# Designing a minibinder for a 4'-phosphopantetheinyl transferase

The target is a 4'-phosphopantetheinyl transferase superfamily protein from Methylococcaceae.

Target sequence: MINEPIDIWVEELSAGDDEYFYYWNFLDFNERTKALRFVQEKHRHYYVISHGKLRAILSSYIHIAPKKIQFATGAYGKSFVVADGKPHNLKFNLSHSDNRMIVAVGYHDNIGVDIEVWKGNVDCQVIVQECFAEVEATYWKGLPDNAKPAAFYRFWTRKESFAKAVGAGITLGVSRVITSVDEPTRFLSLPDDYGAVSGWAVVDLDFGLGISGALTVNADSIGQISLKSLSATNTDCERVKINTNSNSY

Starting 68-residue binder: MDVDPNNREELEEAVEALFEEFGDDIFSFSLDELREAIDDAFDVGDDPELREEIIRVFFEYLAKKLDE

This is the structural model for those sequences.
Amino acid sequence: MINEPIDIWVEELSAGDDEYFYYWNFLDFNERTKALRFVQEKHRHYYVISHGKLRAILSSYIHIAPKKIQFATGAYGKSFVVADGKPHNLKFNLSHSDNRMIVAVGYHDNIGVDIEVWKGNVDCQVIVQECFAEVEATYWKGLPDNAKPAAFYRFWTRKESFAKAVGAGITLGVSRVITSVDEPTRFLSLPDDYGAVSGWAVVDLDFGLGISGALTVNADSIGQISLKSLSATNTDCERVKINTNSNSY
Amino acid sequence: MDVDPNNREELEEAVEALFEEFGDDIFSFSLDELREAIDDAFDVGDDPELREEIIRVFFEYLAKKLDE
Repeated sequence: MINEPIDIWVEELSAGDDEYFYYWNFLDFNERTKALRFVQEKHRHYYVISHGKLRAILSSYIHIAPKKIQFATGAYGKSFVVADGKPHNLKFNLSHSDNRMIVAVGYHDNIGVDIEVWKGNVDCQVIVQECFAEVEATYWKGLPDNAKPAAFYRFWTRKESFAKAVGAGITLGVSRVITSVDEPTRFLSLPDDYGAVSGWAVVDLDFGLGISGALTVNADSIGQISLKSLSATNTDCERVKINTNSNSY
Repeated sequence: MDVDPNNREELEEAVEALFEEFGDDIFSFSLDELREAIDDAFDVGDDPELREEIIRVFFEYLAKKLDE
């Protein structure tokens, strides 16, 4: 079994008018129609930039003009590329939070990625109550208050990256996706439909203080990860660290 | 939209309105996007308890939808 490489593209959603119209030209008719239905301009802006950048990224792998790439969606809205009337073997997953966007690209059957910019907010406790398993909730509640945000978003992004990898998104009942509270980063339990935990690998993506991320793939371990950007330099990509300690089983 | 955080039926209607507005896109929302959608759609204002209750009912509603 060969561990295929995974590319993580790190992008921003802020753009001036020239860049906005540049990516608008990459959208297909359905996407332009959907963009125009957003009531708030900021939602339309983020939709156009994220989907335009997604098309540019995928175009570099499949060598189809961005506007001509065909997508389909799964039961819960996860997009995948279609070519010759069937799903393409190139897999991807998009996540964005605030101004930040990441796209995971690879050839694993299931790839999921999540990024969350931390918000100082009181609703972490309700999400812990509704979405965390007892081992996770007990650990989180025992932390000093200043450590609680980091642990919350670390556990949440791992759960979400799995839910997105399987195409269910937040509908999975993410309390059944149980993550380790200690190193190495790993799943302790998954819903029965998705097989043994040993068939799934998760790593944290380190974006520095105040941002959490995670990547999940259906594989025994995560091999090489390459950071990429549509910008002219790799310097921005080198500011993101990947914690691979959890890959050791 | 005015929603009483102590009225379960109004909370459920609020959650249904989110699904009607965003369709399948809501399934791929980050937590930040879900919070923003709630804040934009409802009169949450300075009432963090209302947001918490909408989030609670949202995840309960999602679990129910998964069974369908």

The target's site combines hydrophobic helix residues (I127, F152, W156), polar strand residues (H96, S97, E116) and loops around D123 and I170. All structures and binding outcomes here come from computation rather than experiment. Each round mutates the parent, the best binder so far, which changes only when a variant ranks higher.

## Round 1

Q: How do D24E and S30A affect the starting binder?

A: The variant ranks far lower, with no reliable pose. Binder D24 in helix 2 only grazes target Y76 and G77, while loop residue S30 hydrogen-bonds to the backbone of target H96. Losing that hydroxyl may be the cause.

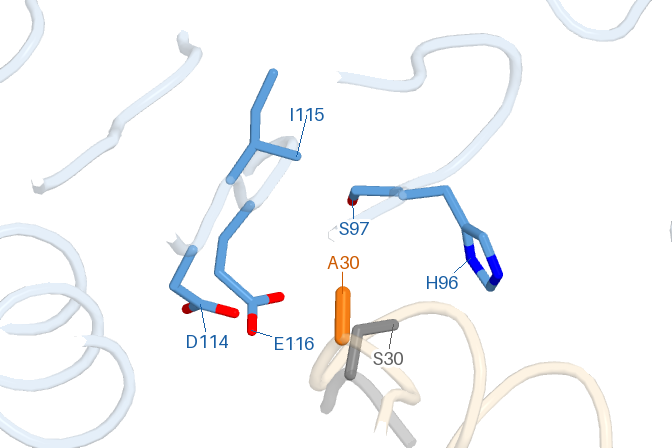
S30A near target H96 and S97, with the old side chain gray, the new one orange and target residues blue. Only one of the repeated predictions is pictured each time, with dashes for its possible hydrogen bonds; the text goes by what most predictions agree on, which may be fewer bonds.

## Round 2

Q: What happens when S30A is paired with A63E?

A: Predicted binding is again far worse, and the pose is uncertain. Binder A63 in helix 4 has no steady contact to lose, so suspicion falls on the shared serine mutation.

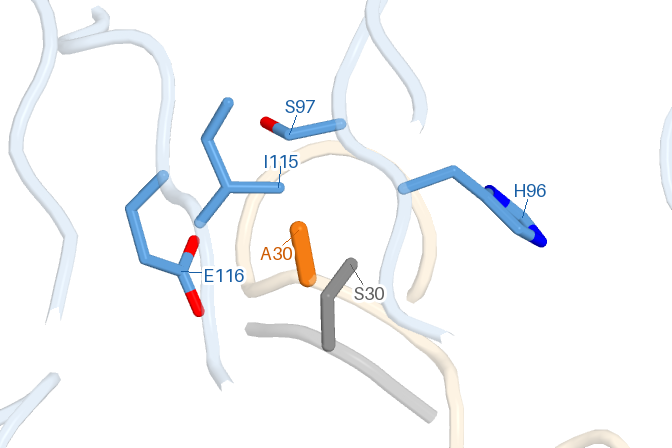
S30A beside target H96, S97 and E116.

## Round 3

Q: What do F27Y, E52K and A63E do together?

A: They rank higher and form the new parent. In helix 2, binder Y27 keeps phenylalanine's contacts with target Y76, I170 and T171. In helix 4, K52 touches target V122 as well as V126, and its positive charge may suit nearby target D123. E63 makes no steady contact. No mutation can be credited alone.

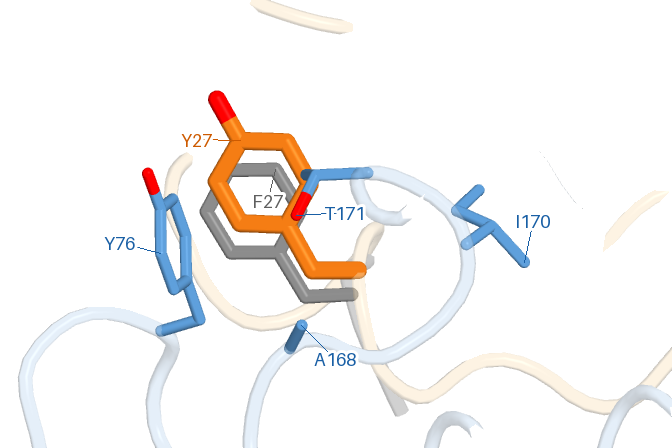
F27Y beside target Y76, I170 and T171.

## Round 4

Q: How does the parent respond to D40F and L62E?

A: It is predicted to bind far worse. In helix 3, binder F40 trades a faint contact with target H43 for packing on V39 and Q40. In helix 4, E62 touches target T171 but loses leucine's contact with I170, a greasy surface that probably disfavors charge.

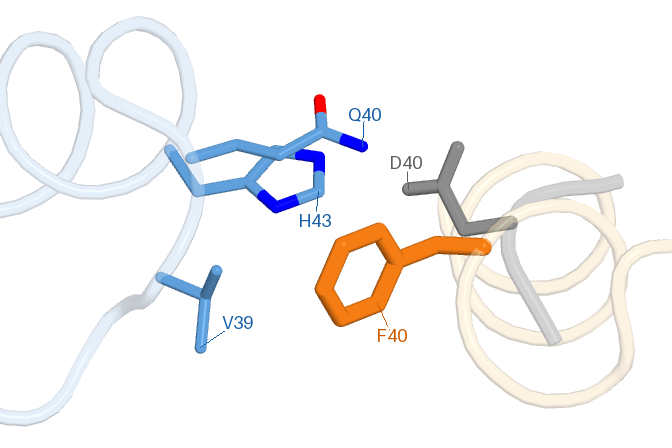
D40F near target V39, Q40 and H43.

## Round 5

Q: What follows from K52R with R56A?

A: The design ranks much lower. Binder R52 keeps target V126 but loses V122. One turn along helix 4, R56 lies against target V126 and forms a salt bridge with E130; alanine only brushes V126, which plausibly explains the drop.

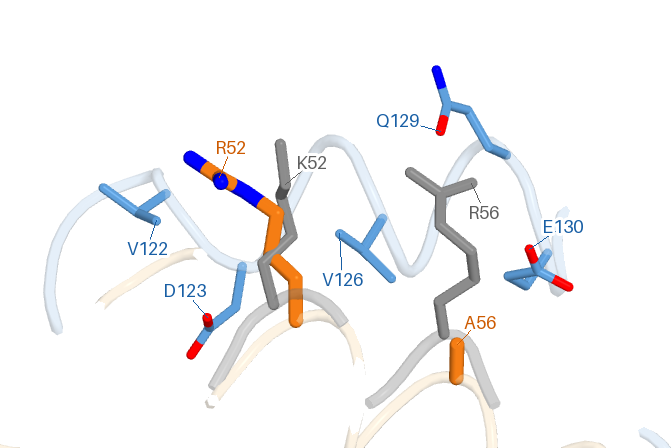
K52R and R56A near target V122, V126 and E130.

## Round 6

Q: How do L31A, E33D and D67E fare?

A: They are predicted to weaken binding greatly, leaving no dependable pose. In helix 3, binder L31 nestles against target I127, F152 and W156, and E33 hydrogen-bonds to target H96. Shorter side chains may fall short at both spots. Binder D67 has no steady contact.

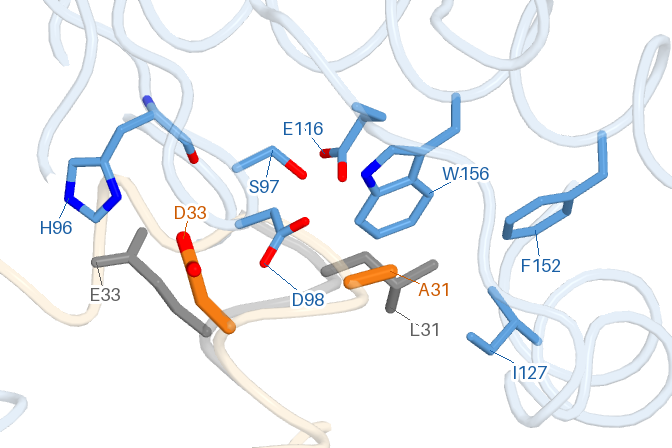
L31A and E33D near target H96, I127, F152 and W156.

## Round 7

Q: What is the effect of L31I and R56Y?

A: The pair ranks far lower, and the binder cannot be placed reliably. Isoleucine branches closer to the backbone than leucine and may fit poorly against target F152 and W156. Tyrosine cannot reproduce binder R56's salt bridge with target E130.

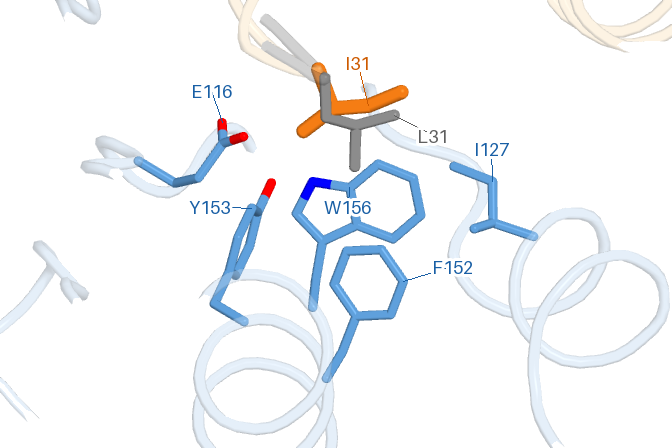
L31I beside target I127, F152 and W156.

## Round 8

Q: What comes of D32E and F58A?

A: Much weaker binding is predicted, with no trustworthy pose. In the parent, binder D32 in helix 3 hydrogen-bonds to target D98 and E116 and pairs with K119, while F58 in helix 4 rests on target I170. Either lengthening the acid or removing the ring could be responsible.

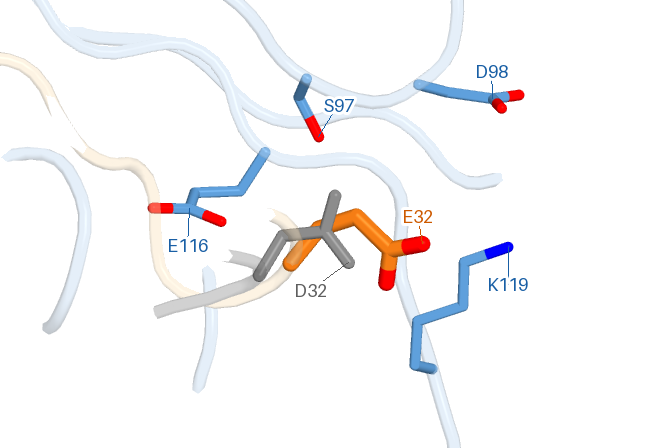
D32E among target S97, D98, E116 and K119.

## Round 9

Q: How does the design do with R35A and V44A?

A: It ranks higher and becomes the parent. Binder position 35 in helix 3 gives up a salt bridge with target D123 and a hydrogen bond to Y153, touching N121 instead. Binder L31 gains packing on target E116 and V122, so the smaller residue may allow closer seating, although D32 loses its bonds to E116 and K119. Loop position 44 makes no steady contact either way.

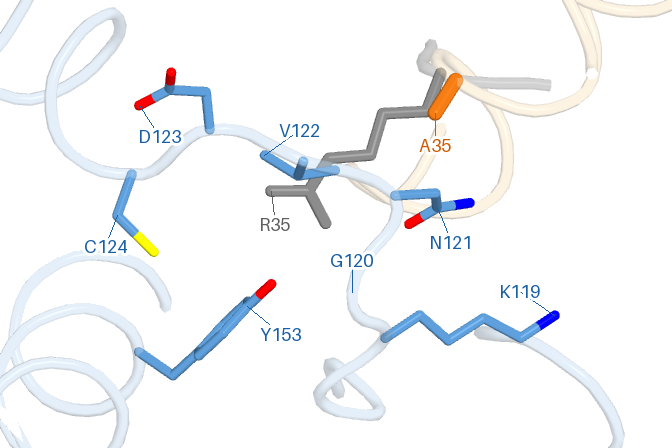
R35A near target N121, D123 and Y153.

## Round 10

Q: What do E60Q and E68Q bring?

A: They are predicted to strengthen binding, and both carry forward. Binder E60 in helix 4 sits near target E130, a like charge; neutral Q60 hydrogen-bonds to it instead. Binder R56 also gains bonds to target Q129 and E130. Relief of repulsion is the likely reason, since terminal position 68 stays out of steady contact.

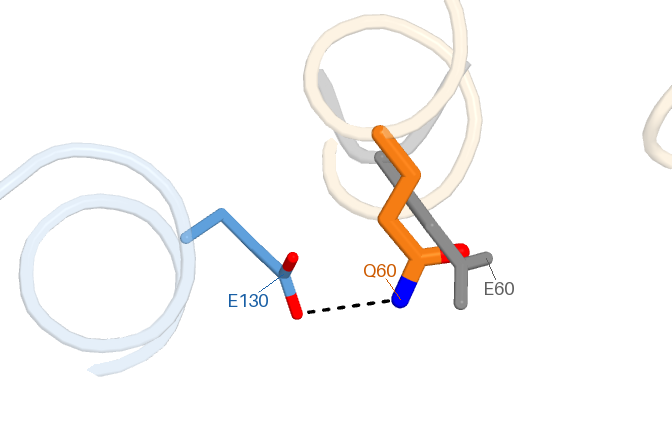
E60Q beside target E130.

## Round 11

Q: What happens with A35R and K52E?

A: Restoring these starting residues ranks far lower. Binder R35 regains its bonds to target D123 and Y153, but L31 loses target V122, and E52 puts a negative charge beside D123. Crowding, repulsion or both may outweigh the recovered bonds.

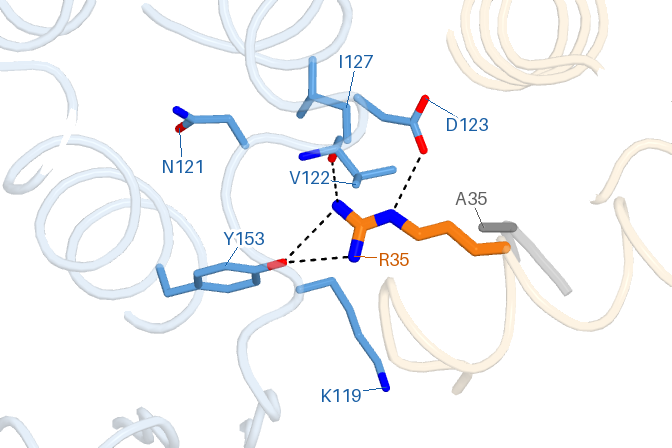
A35R near target V122, D123 and Y153.

## Round 12

Q: How do R51Q and K52L compare with the parent?

A: The variant is predicted to bind far worse, and its pose shifts. In helix 4, binder R51 hydrogen-bonds to the backbone of target N121, which glutamine hardly reaches. L52 touches target D123 but loses V126. Long, basic side chains seem better suited here.

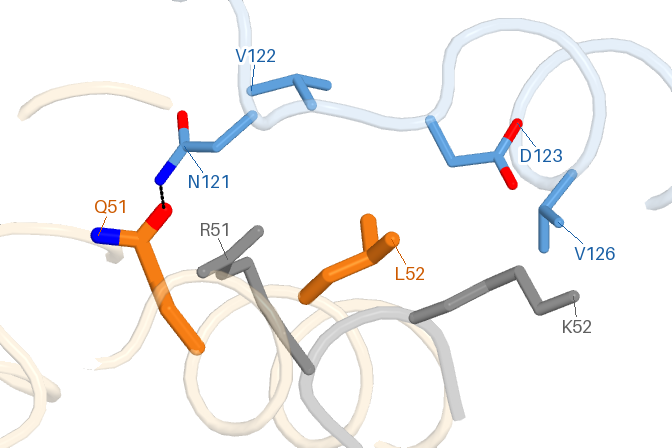
R51Q and K52L near target N121, D123 and V126.

## Round 13

Q: What results from A35Q and E63A?

A: The design ranks lower, even though binder Q35 adds hydrogen bonds to target N121. In this parent, binder E63 hydrogen-bonds to target S175 and the backbone of V174, which alanine cannot do. Binder I55 and F59 also lose target I127. Either mutation could be responsible.

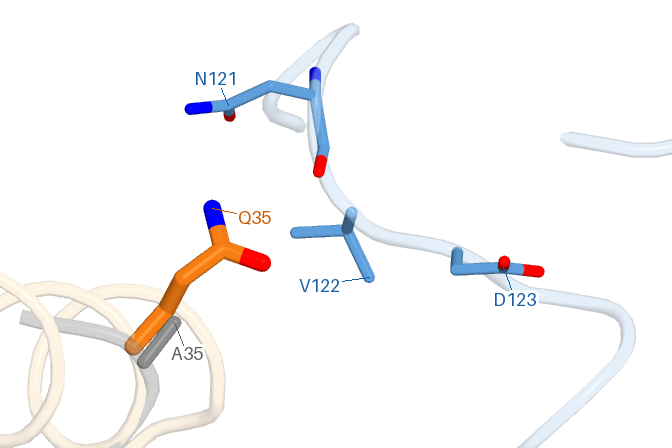
A35Q beside target N121 and V122.

## Round 14

Q: What do L31P, D32E and R51M do?

A: Predicted binding weakens sharply. Binder P31 retains the hydrophobic contacts but, lacking a backbone NH, loses the hydrogen bond to target E116. E32 gains a salt bridge with target K119 while losing hydrogen bonds to S97 and D98. M51 loses target N121. Any of these losses may matter.

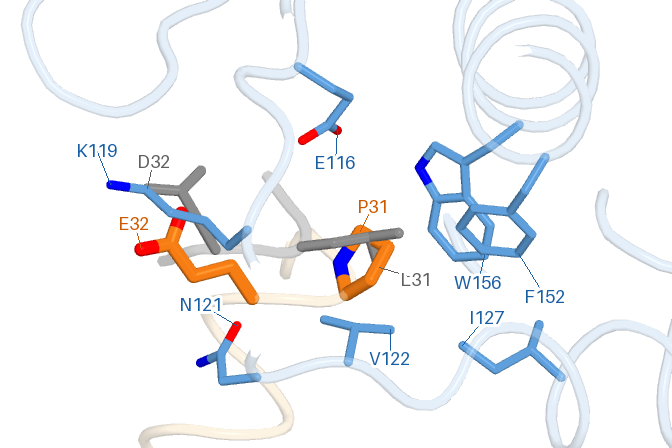
L31P and D32E near target E116, K119 and W156.

## Round 15

Q: How does the combination of A35Q, R51Q and E63A fare?

A: It ranks far lower, with a shifted pose. Binder Q35 and Q51 only skim target N121, and A63 touches target E130 instead of bonding to V174 and S175. The drop exceeds that of round 13, which differs only by R51Q, suggesting that arginine helps hold the pose.

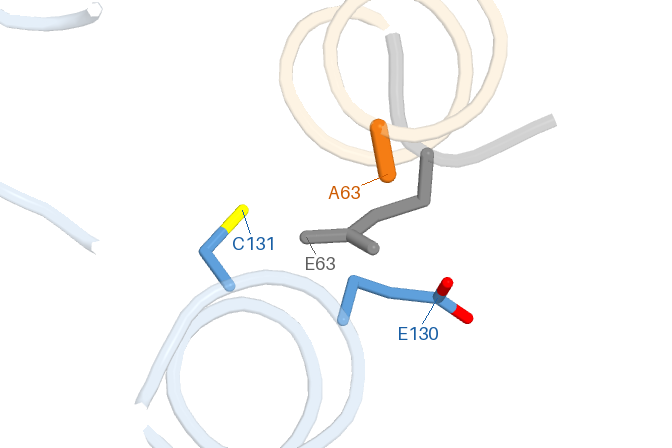
E63A near target E130 and C131, with the old binder laid onto the new pose.

## Round 16

Q: What is the outcome of D40E and K52R?

A: The ranking is essentially unchanged, so the parent stays. Binder E40 gains a hydrogen bond to target H43 and R52 a salt bridge with target D123; these contacts do not explain the flat result. Since R52 is tolerated here, R56A looks the likelier cause in round 5.

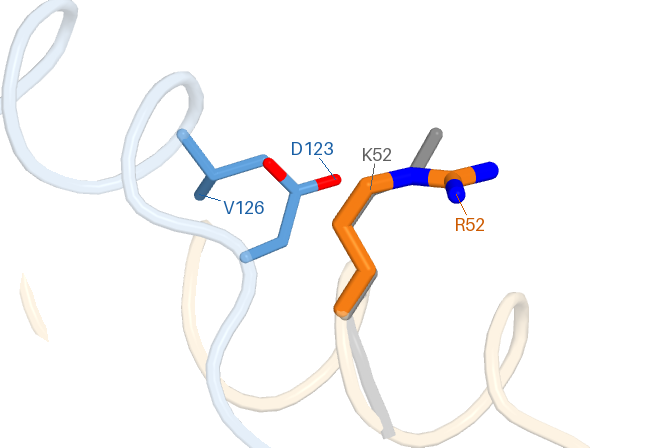
K52R beside target D123 and V126.

## Round 17

Q: What does L66A do alone?

A: It is predicted to bind better and is kept. Near the end of helix 4, binder L66 touches target T171, L172 and G173; alanine retains only L172. Binder Y27 moves from target T171 to G169, and K65 gains target I170 as F58 loses it. Less bulk may let the binder settle against this loop.

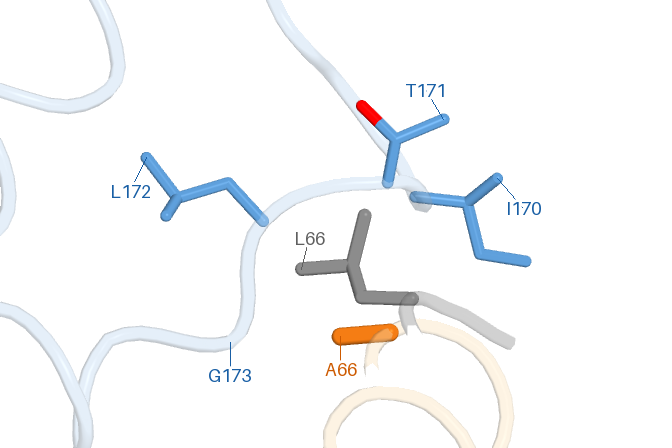
L66A beside target T171, L172 and G173.

## The resulting design

The round 17 variant is the best overall, ranking far higher than the start with a confidently predicted interface. It carries F27Y, R35A, V44A, E52K, E60Q, A63E, L66A and E68Q.

Final sequence: MDVDPNNREELEEAVEALFEEFGDDIYSFSLDELAEAIDDAFDAGDDPELRKEIIRVFFQYLEKKADQ

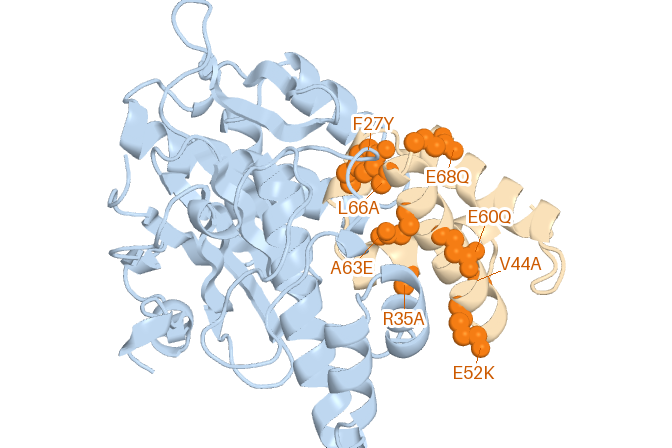
The whole final complex, with the target pale blue, the binder pale orange and side chains that differ from the start as orange spheres.

## What this target wants

The predictions favor a hydrophobic center, with binder L31 against target I127, F152 and W156, supported by I55 and F59. Around it, they favor keeping binder S30, D32 and E33 for hydrogen bonds to target H96 through D98. Along the target loop at I170, they favor an aromatic residue at binder position 27, leucine at 62 and small alanine at 66.

Helix 4 ranks best with R51 reaching target N121, a basic residue at 52 near target D123, R56 and neutral Q60 facing target E130, and E63 bonding to target S175. Alanine appears to suit binder position 35.

The predictions disfavor acids at binder positions 52, 60 and 62, larger side chains at 35, and replacing S30, L31, D32, R51 or R56. Most of these preferences are inferred from combined mutations, and they suggest that an added polar contact is worth little if it disturbs the hydrophobic packing.